The binder covered a patch where a helix of the target, a putative transcriptional regulator of the AsnC family, lay beside its strands. Methionines and branched hydrophobic side chains shared this surface with threonines and acidic residues. All structures and effects described here came from computation, and none was measured in an experiment.

Target sequence: MGFELDDIDRGILHRLQDDARHTTAADIAGEVGVTANTVRNRIRRLEEAGVIAGYVPLIDYERTEKSMHMVVQCTVPIHERGEAAATALEIDGVVGVRELMTGDRNLRIDLVAADTDEITAIVSRLQRAGIDVGEEELLKAEYRQPFDHFGADTVEE

Starting minibinder, 92 residues: MNYTDLRIRVKIAQYFYLKLAEDPDADEKKVKAAKDGYELARDLLEKRRETDDEEVKKNIEKYLKKAEKYYKKGDMDALAAERKRVSKILNR

Structure prediction before any mutation:
């Protein structure tokens, strides 16, 4: 059902999760034991298959003028989650939406704002779009690391 | 001000309180004032949902607006004064 990854694919994904912007195909090739050309071909394949969905910077919004990052748990009818996500992403200040596999609190929306008035304006637009806005939390920090299953055994020979 | 707006303002009060509380150099009296201001905001949000009294609703909204202003300015003395004023009005 899903795309089958081999150890080379997993090593590639592990290294790209660490630093996609500055990691070269040659860097990865040396670590997983193949040629740089093989790595480039595998990355293209992973992108074409949609396993790599894209590349974006991680932004610490607290260091920007939009310093308030709020996560809002929302509810829409299950059949409308995708359309609601698309509508939410059209609102200035909405920077992410996740569809959850549950009946209630099934949309998780990230929004950024400079102040409270902007937050309430974004939330008001979500409500007018038919999105039931529930629990809201201001984000303190986010931490990430590569998934070890993709990498723990790929640097072995 | 609808209930969602009030809920957001309580979360903003919590944010400023916790941001002050995690600062190791913060004045303990200011941290306590920020904590007390947030806890009142939380309790008033609950009371706002339960009441039909328009004067009570108005005082709750006034507190939440003033609290936000004082949290943003870091004026914890003004926050404490406003908390005491509203508490006397609503807890008689």
């Amino acid at each position: 059902m899903g795309f089958e990854l081999d150890d080379i694919d997993r090593g590639i994904l592990h290294r790209l999760q660490d630093d996609a912007r500055h990691t070269t195909a040659a860097d990865i090739a040396g670590e997983v034991g193949v040629t740089a050309n093989t790595v480039r071909n595998r990355i293209r394949r992973l992108e074409e298959a949609g396993v790599i969905a894209g590349y974006v910077p991680l932004i610490d919004y607290e260091r920007t003028e939009k310093s308030m990052h709020m996560v809002v748990q929302c509810t829409v009818p299950i059949h409308e989650r995708g359309e609601a996500a698309a509508t939410a992403l059209e609102i200035d200040g909405v920077v992410g939406v996740r569809e959850l596999m549950t009946g209630d609190r099934n949309l998780r929306i990230d929004l950024v704002a400079a102040d409270t008035d902007e937050i309430t304006a974004i939330v008001s637009r979500l409500q007018r779009a038919g999105i039931d806005v529930g629990e809201e939390e201001l984000l303190k920090a986010e931490y990430r690391q590569p998934f070890d299953h993709f990498g723990a055994d790929t640097v072995e020979e | 001000m609808n209930y969602t707006d009030l809920r957001i303002r309580v979360k903003i009060a919590q944010y400023f309180y916790l941001k002050l509380a995690e600062d190791p150099d913060a004045d303990e009296k200011k941290v306590k004032a920020a904590k007390d201001g947030y806890e009142l905001a939380r309790d008033l949000l609950e009371k706002r949902r339960e009441t039909d009294d328009e004067e009570v609703k108005k005082n709750i909204e006034k507190y939440l607006k003033k609290a936000e202003k004082y949290y943003k300015k870091g004026d914890m003395d003004a926050l404490a004064a406003e908390r005491k004023r509203v508490s006397k009005i609503l807890n008689r």

The binder made most of its contacts through helix 1. Its I8, R9, I12 and Y15 lay against the target, and T4 hydrogen-bonded to target Q127. Binder R7, K11, K19 and E22 formed salt bridges with target E136, E137, E62 and K140, respectively, while E68 reached from helix 3 to target T116. Every edit below was made to the binder.

The first design carried I8L and was predicted to bind worse than the start. In helix 1, I8 had nestled among target I119, T120, V123 and E136. With leucine, the binder could not be placed reliably. The two side chains are equal in size but branch at different points, so shape probably mattered here as well as hydrophobicity.

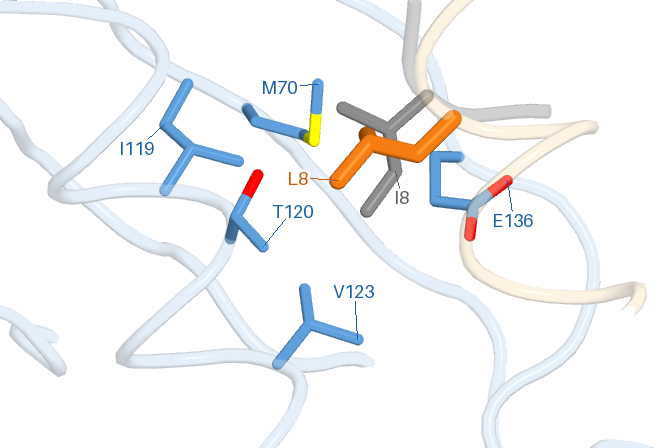
I8L is shown beside target I119, T120, V123 and E136, with the old side chain in gray, the new one in orange and target residues in blue. Each close-up shows one of several predicted models, with close polar atoms joined by dashes; only those that persist from model to model count as bonds in the text.

Together, I8V, R9W and Y15E were predicted to diminish binding. They shortened the side chain at position 8, put a bulky ring where R9 had met target T116, and introduced a charge where Y15 had covered target L138. No dependable binding arrangement emerged, and the three effects could not be separated.

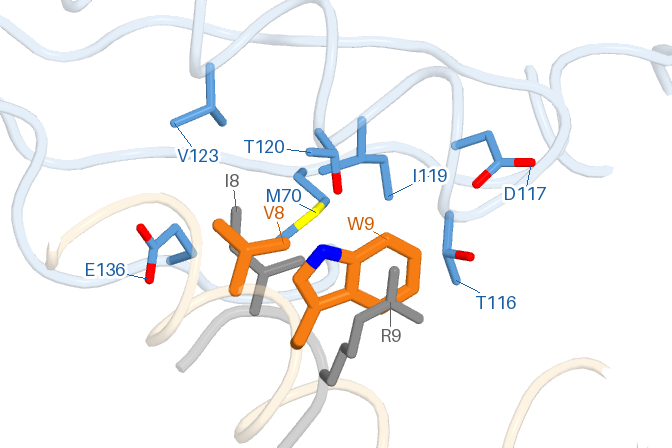
I8V and R9W are shown near target T116, D117, I119, T120 and V123.

I8P on its own was predicted to be harmful, and it left the binder's placement uncertain. Proline lacks the backbone NH that a helix uses for hydrogen bonding, so it may have distorted helix 1 while also removing the isoleucine's contacts with target I119 and V123. The start remained the best design so far.

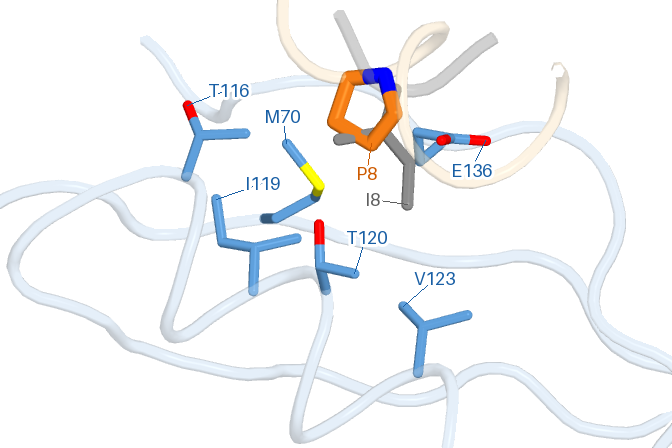
I8P is shown among target M70, I119, T120, V123 and E136.

The next design paired D5L with Y15W, both in helix 1, and was predicted to bind better. D5 had only grazed target T120, whereas leucine rested against both T120 and V123. Tryptophan kept the tyrosine's contact with target L138 and extended to target M68. Binder I8 also traded target I119 for M70, and binder N2 gained a hydrogen bond to target Q127. Either edit could have helped by covering more hydrophobic surface, and both were carried forward.

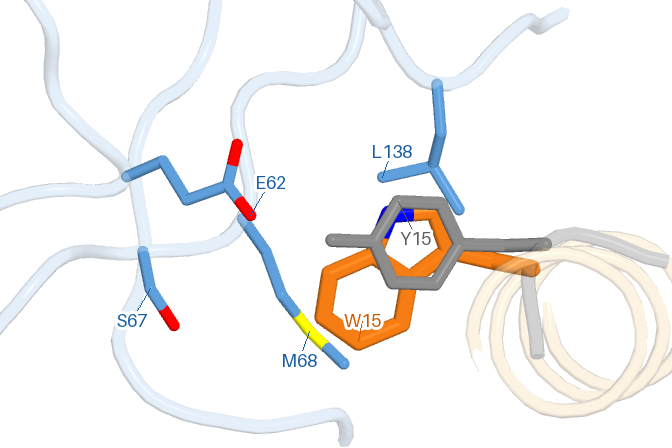
Y15W is shown beside target E62, S67, M68 and L138.

Adding I12A, A21K and V31K was predicted to boost binding further. Alanine still touched target M68 and T116 but no longer reached L138. Positions 21, in helix 1, and 31, in helix 2, had no lasting target contact before or after. Binder L5, I8 and K11 picked up target S124, I119 and M70, respectively, although some polar contacts went, including K11's salt bridge to target E137. The smaller residue may have let the helix settle more snugly, but the lysines could also have contributed. All three edits joined the best design so far.

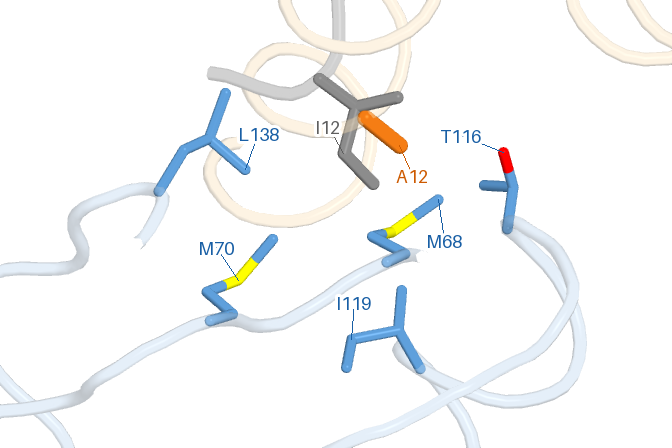
I12A is shown with target M68, M70, T116, I119 and L138.

With N2D and A12I, the binder was predicted to bind far worse. In the loop before helix 1, D2 preserved the hydrogen bond to target Q127. The restored isoleucine reached target I119, but binder I8 lost that same partner and L5 lost target S124. This suggested that bulk at position 12 displaced its neighbours, though the new charge at position 2 could not be excluded as a cause.

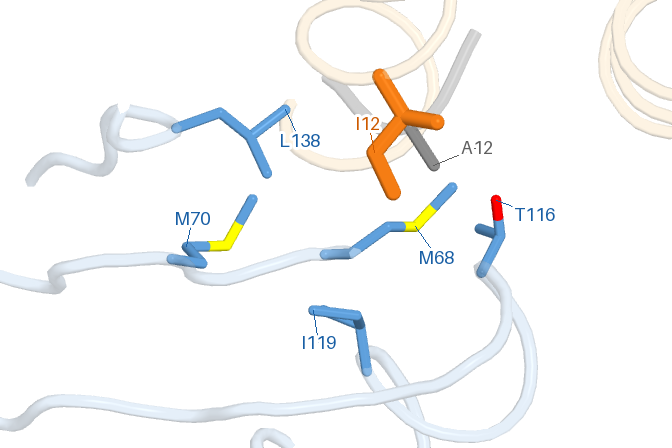
A12I is shown near target M68, M70, T116 and I119.

W15Q combined with I89D was predicted to be very harmful. Tryptophan had spanned target S67, M68 and L138, and glutamine held on to L138 alone. Position 89, in helix 4, made no sustained target contact, although replacing a hydrophobic residue with aspartate could have unsettled the binder's own fold.

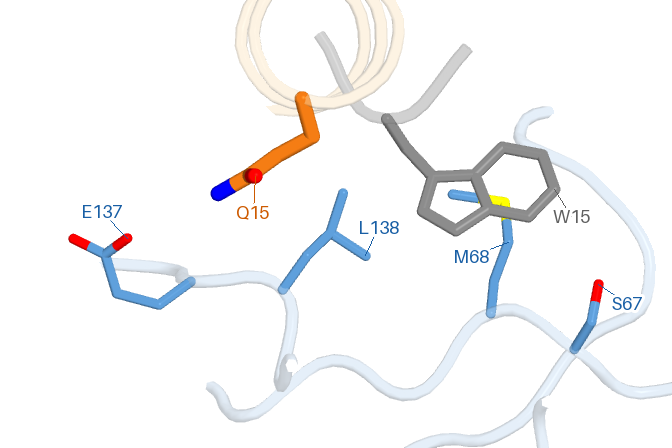
W15Q is shown beside target S67, M68, E137 and L138.

Another design combined N2D with W15Q, which was predicted to diminish binding sharply. Binder D2 again kept the bond to target Q127, and Q15 again gave up target S67 and M68. Both designs containing W15Q also lost the contacts of binder T4, L5 and K11 with target Q127, S124 and M70, making the missing tryptophan the likely common cause.

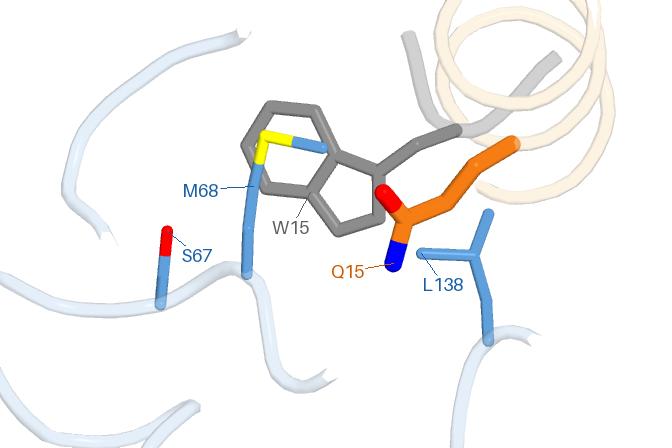
W15Q is shown with target S67, M68 and L138.

L5S and R7Y, early in helix 1, were predicted to do substantial harm. L5 had lain against target V123 and S124, while R7 had bonded to the backbone of target G134 and paired with the charge of E136. Serine offers little hydrophobic surface and tyrosine cannot form that salt bridge. Either loss was a plausible cause, but the new complex was too uncertain to inspect.

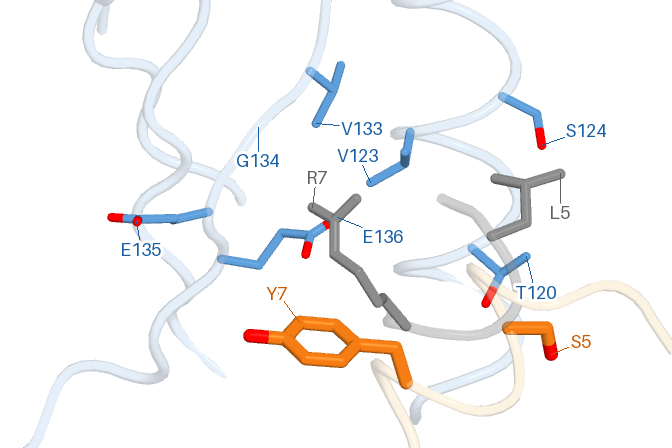
L5S and R7Y are shown near target V123, S124, G134 and E136.

A design bearing R9L, Q14L and K72H was predicted to bind worse. R9 had leaned on target T116 and T120 and hydrogen-bonded to the latter, whereas leucine scarcely reached either. Position 14 contacted target L138 with both side chains. In helix 3, histidine touched target D115 but forfeited the lysine's salt bridge to D117. Removing two positive charges near these acidic residues probably contributed.

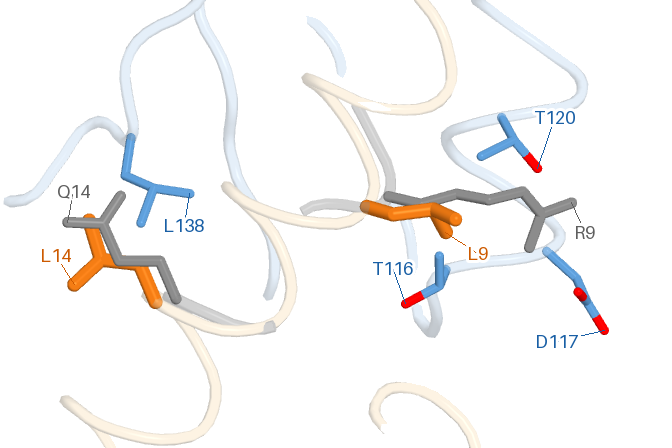
R9L and Q14L are shown with target T116, D117, T120 and L138.

The single edit L79I, in helix 4, was predicted to boost binding greatly. Neither side chain made a persistent contact with the target. Elsewhere, binder K72 exchanged its salt bridge with target D117 for a hydrogen bond to T116, and binder E68 no longer touched target T116 or sat near the like charge of D117. A change in internal packing might have relieved that repulsion, but the contacts did not readily explain so large a gain. This became the best design so far.

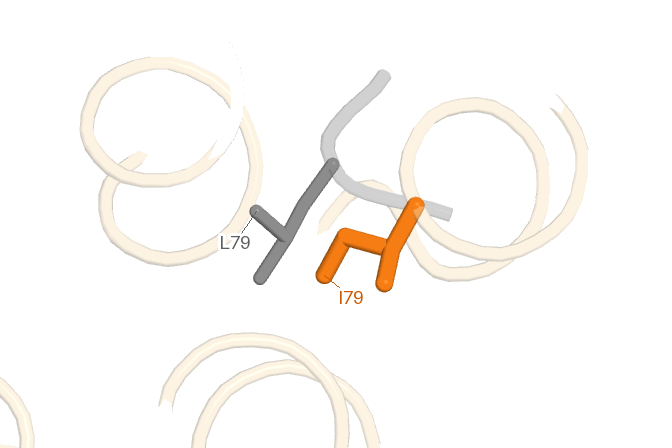
L79I is shown with no target residue close enough to be drawn.

K11F, in helix 1, was predicted to be strongly harmful. Phenylalanine retained the lysine's contacts with target M70, E136 and L138 and added E137, while binder Q14 lost target L138. A flexible, positively charged side chain probably suited this site because it could lie along the hydrophobic residues and also complement the nearby glutamates.

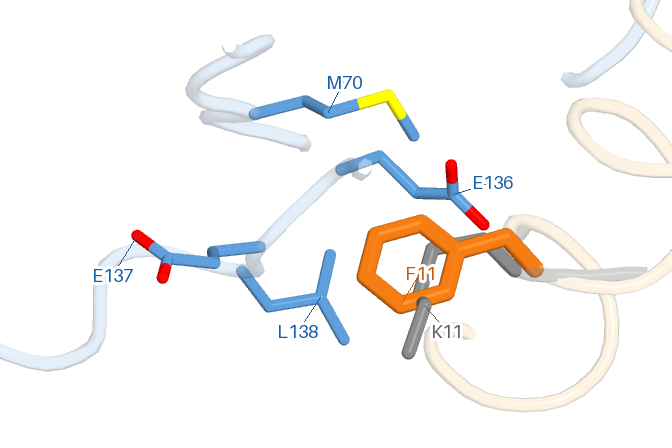
K11F is shown against target M70, E136, E137 and L138.

After R7D and R9P, the binder was predicted to bind much worse, and it had no reliable placement. R7 had formed a salt bridge with target E136, and R9 by now had one with target D117. Both were removed, with aspartate likely to repel E136 and proline liable to disrupt helix 1.

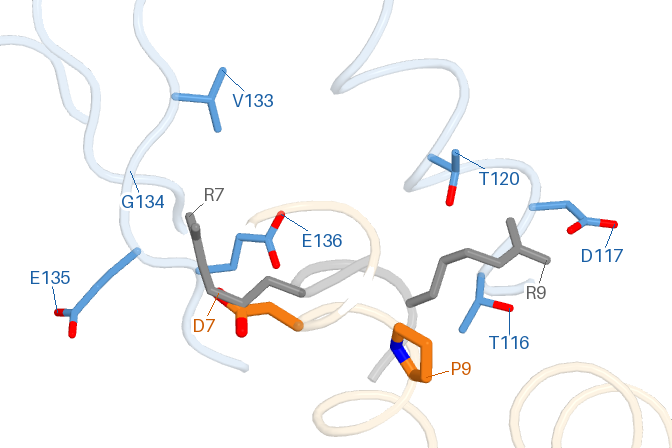
R7D and R9P are shown near target D117, T120, G134 and E136.

W15V alone was predicted to diminish binding severely. Valine touched target L138 but lost the tryptophan's contacts with target S67 and M68, including a hydrogen bond to the S67 backbone. Binder T4, L5 and I8 each lost a contact too. Salt bridges from binder K11 and K19 to target E137 and E62 returned without making up the difference. This design isolated the predicted value of the large ring at position 15.

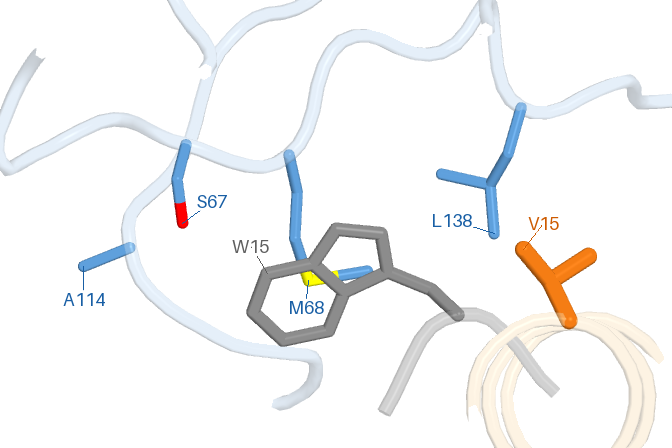
W15V is shown beside target S67, M68, A114 and L138.

The pair L5A and A12L was predicted to be highly harmful. Alanine at position 5 kept target T120 but fell short of V123 and S124, while leucine at position 12 kept target M68 and swapped T116 for L138. The binder shifted, and its N2 and T4 lost their hold on target Q127. Shrinking one side chain while enlarging another along the same face may have tilted the helix.

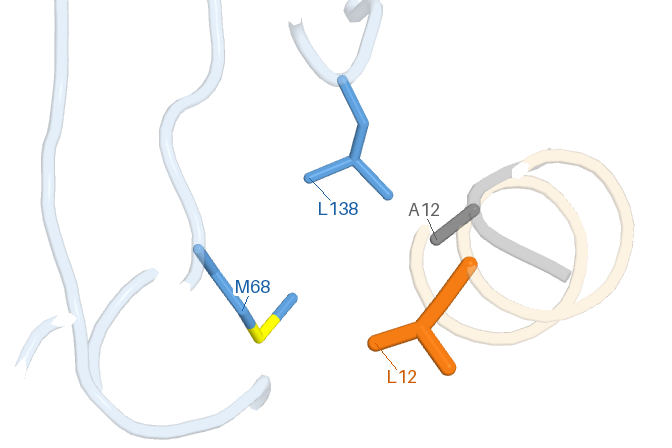
A12L is shown with target M68 and L138, the old binder overlaid on the new pose.

For R9Q with K19A, the prediction was much worse binding. Glutamine still touched target T116 but lacked the arginine's salt bridge to D117 and hydrogen bond to T120. Farther along helix 1, alanine gave up the lysine's hydrogen bond to target S67. Each edit removed both polar contacts and a positive charge facing an acidic target, so either could have been responsible.

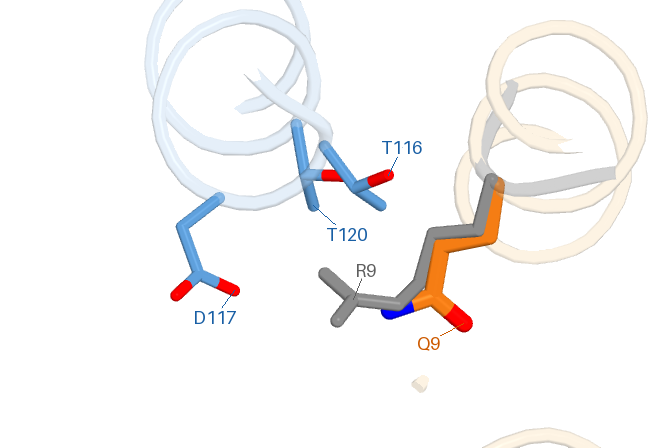
R9Q is shown near target T116, D117 and T120.

Introducing L5D, A12I and W15F was predicted to diminish binding greatly. Aspartate only brushed target T120, leaving the leucine's contacts with V123 and S124 unfilled. Isoleucine met target M68 and L138, and phenylalanine lay against target L138 and K140, without the tryptophan's ring NH to bond to target S67. The binder shifted here too, and its T4 lost target Q127 and V133. No single edit could be blamed.

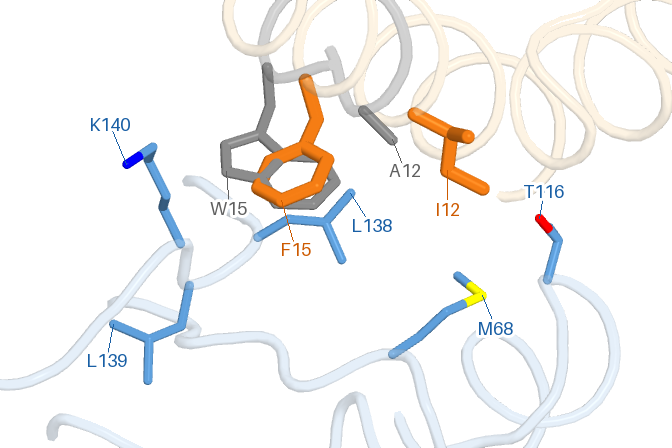
W15F and A12I are shown with target M68, T116, L138 and K140, the old binder overlaid on the new pose.

The design with A12I, W15Q and E46D was predicted to bind far worse. Isoleucine added a contact with target M70, but glutamine kept only target L138, and binder T4, L5 and I8 lost target Q127, S124 and I119. Position 46, in helix 2, had no stable target contact in either form. The losses resembled those in earlier designs with edits at positions 12 and 15, which made these the likelier causes.

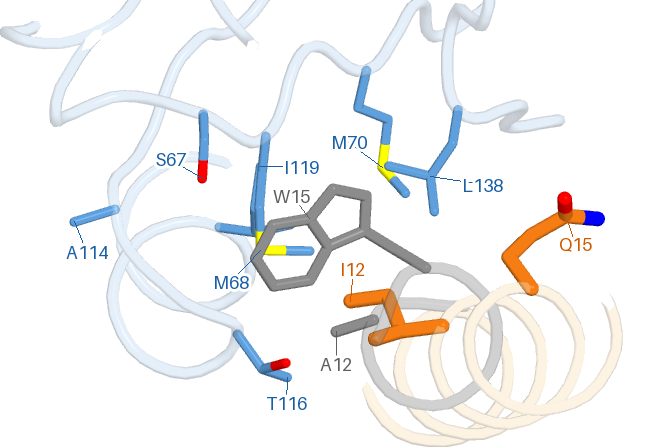
A12I and W15Q are shown among target S67, M68, M70, T116 and L138.

The best design overall was the one that added L79I to D5L, Y15W, I12A, A21K and V31K. It was predicted to bind far better than the start, and its interface was modelled with confidence.

Final sequence: MNYTLLRIRVKAAQWFYLKLKEDPDADEKKKKAAKDGYELARDLLEKRRETDDEEVKKNIEKYLKKAEKYYKKGDMDAIAAERKRVSKILNR

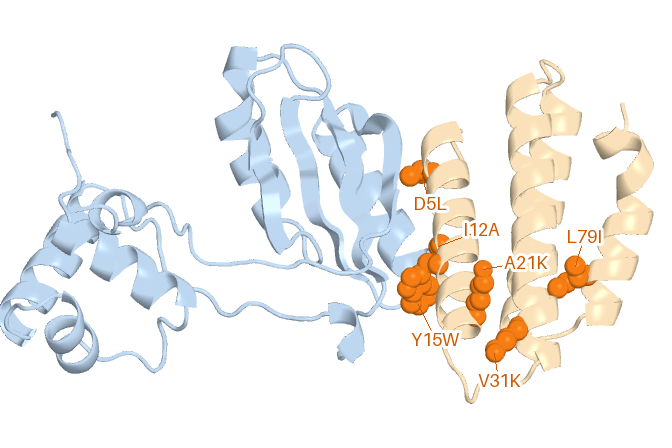
The whole final complex is shown with the target in pale blue, the binder in pale orange and the side chains that differ from the start as orange spheres.

On this target, the predictions favored a helix with a closely fitted hydrophobic face. That meant leucine at binder position 5 over target T120, V123 and S124, isoleucine at 8 against target M70, I119 and V123, and tryptophan at 15 across target M68 and L138, bonded to the S67 backbone. A small alanine at 12 appeared to leave room for these contacts. Single edits supported the choices at 8 and 15, whereas those at 5 and 12 rested on combined edits.

Around that face, the predictions favored long, positively charged side chains: binder R7 by target E136, R9 by target D117 and T120, K11 along target M70 and E136, and possibly K19 by target S67. They also favored isoleucine at 79, away from the interface, for reasons that remained unclear. They weighed against proline in the binding helix, small or polar residues at 5, bulk at 12, smaller residues at 15 and loss of the basic side chains. Extra salt bridges to target E137 or E62 did not rescue designs that gave up hydrophobic fit.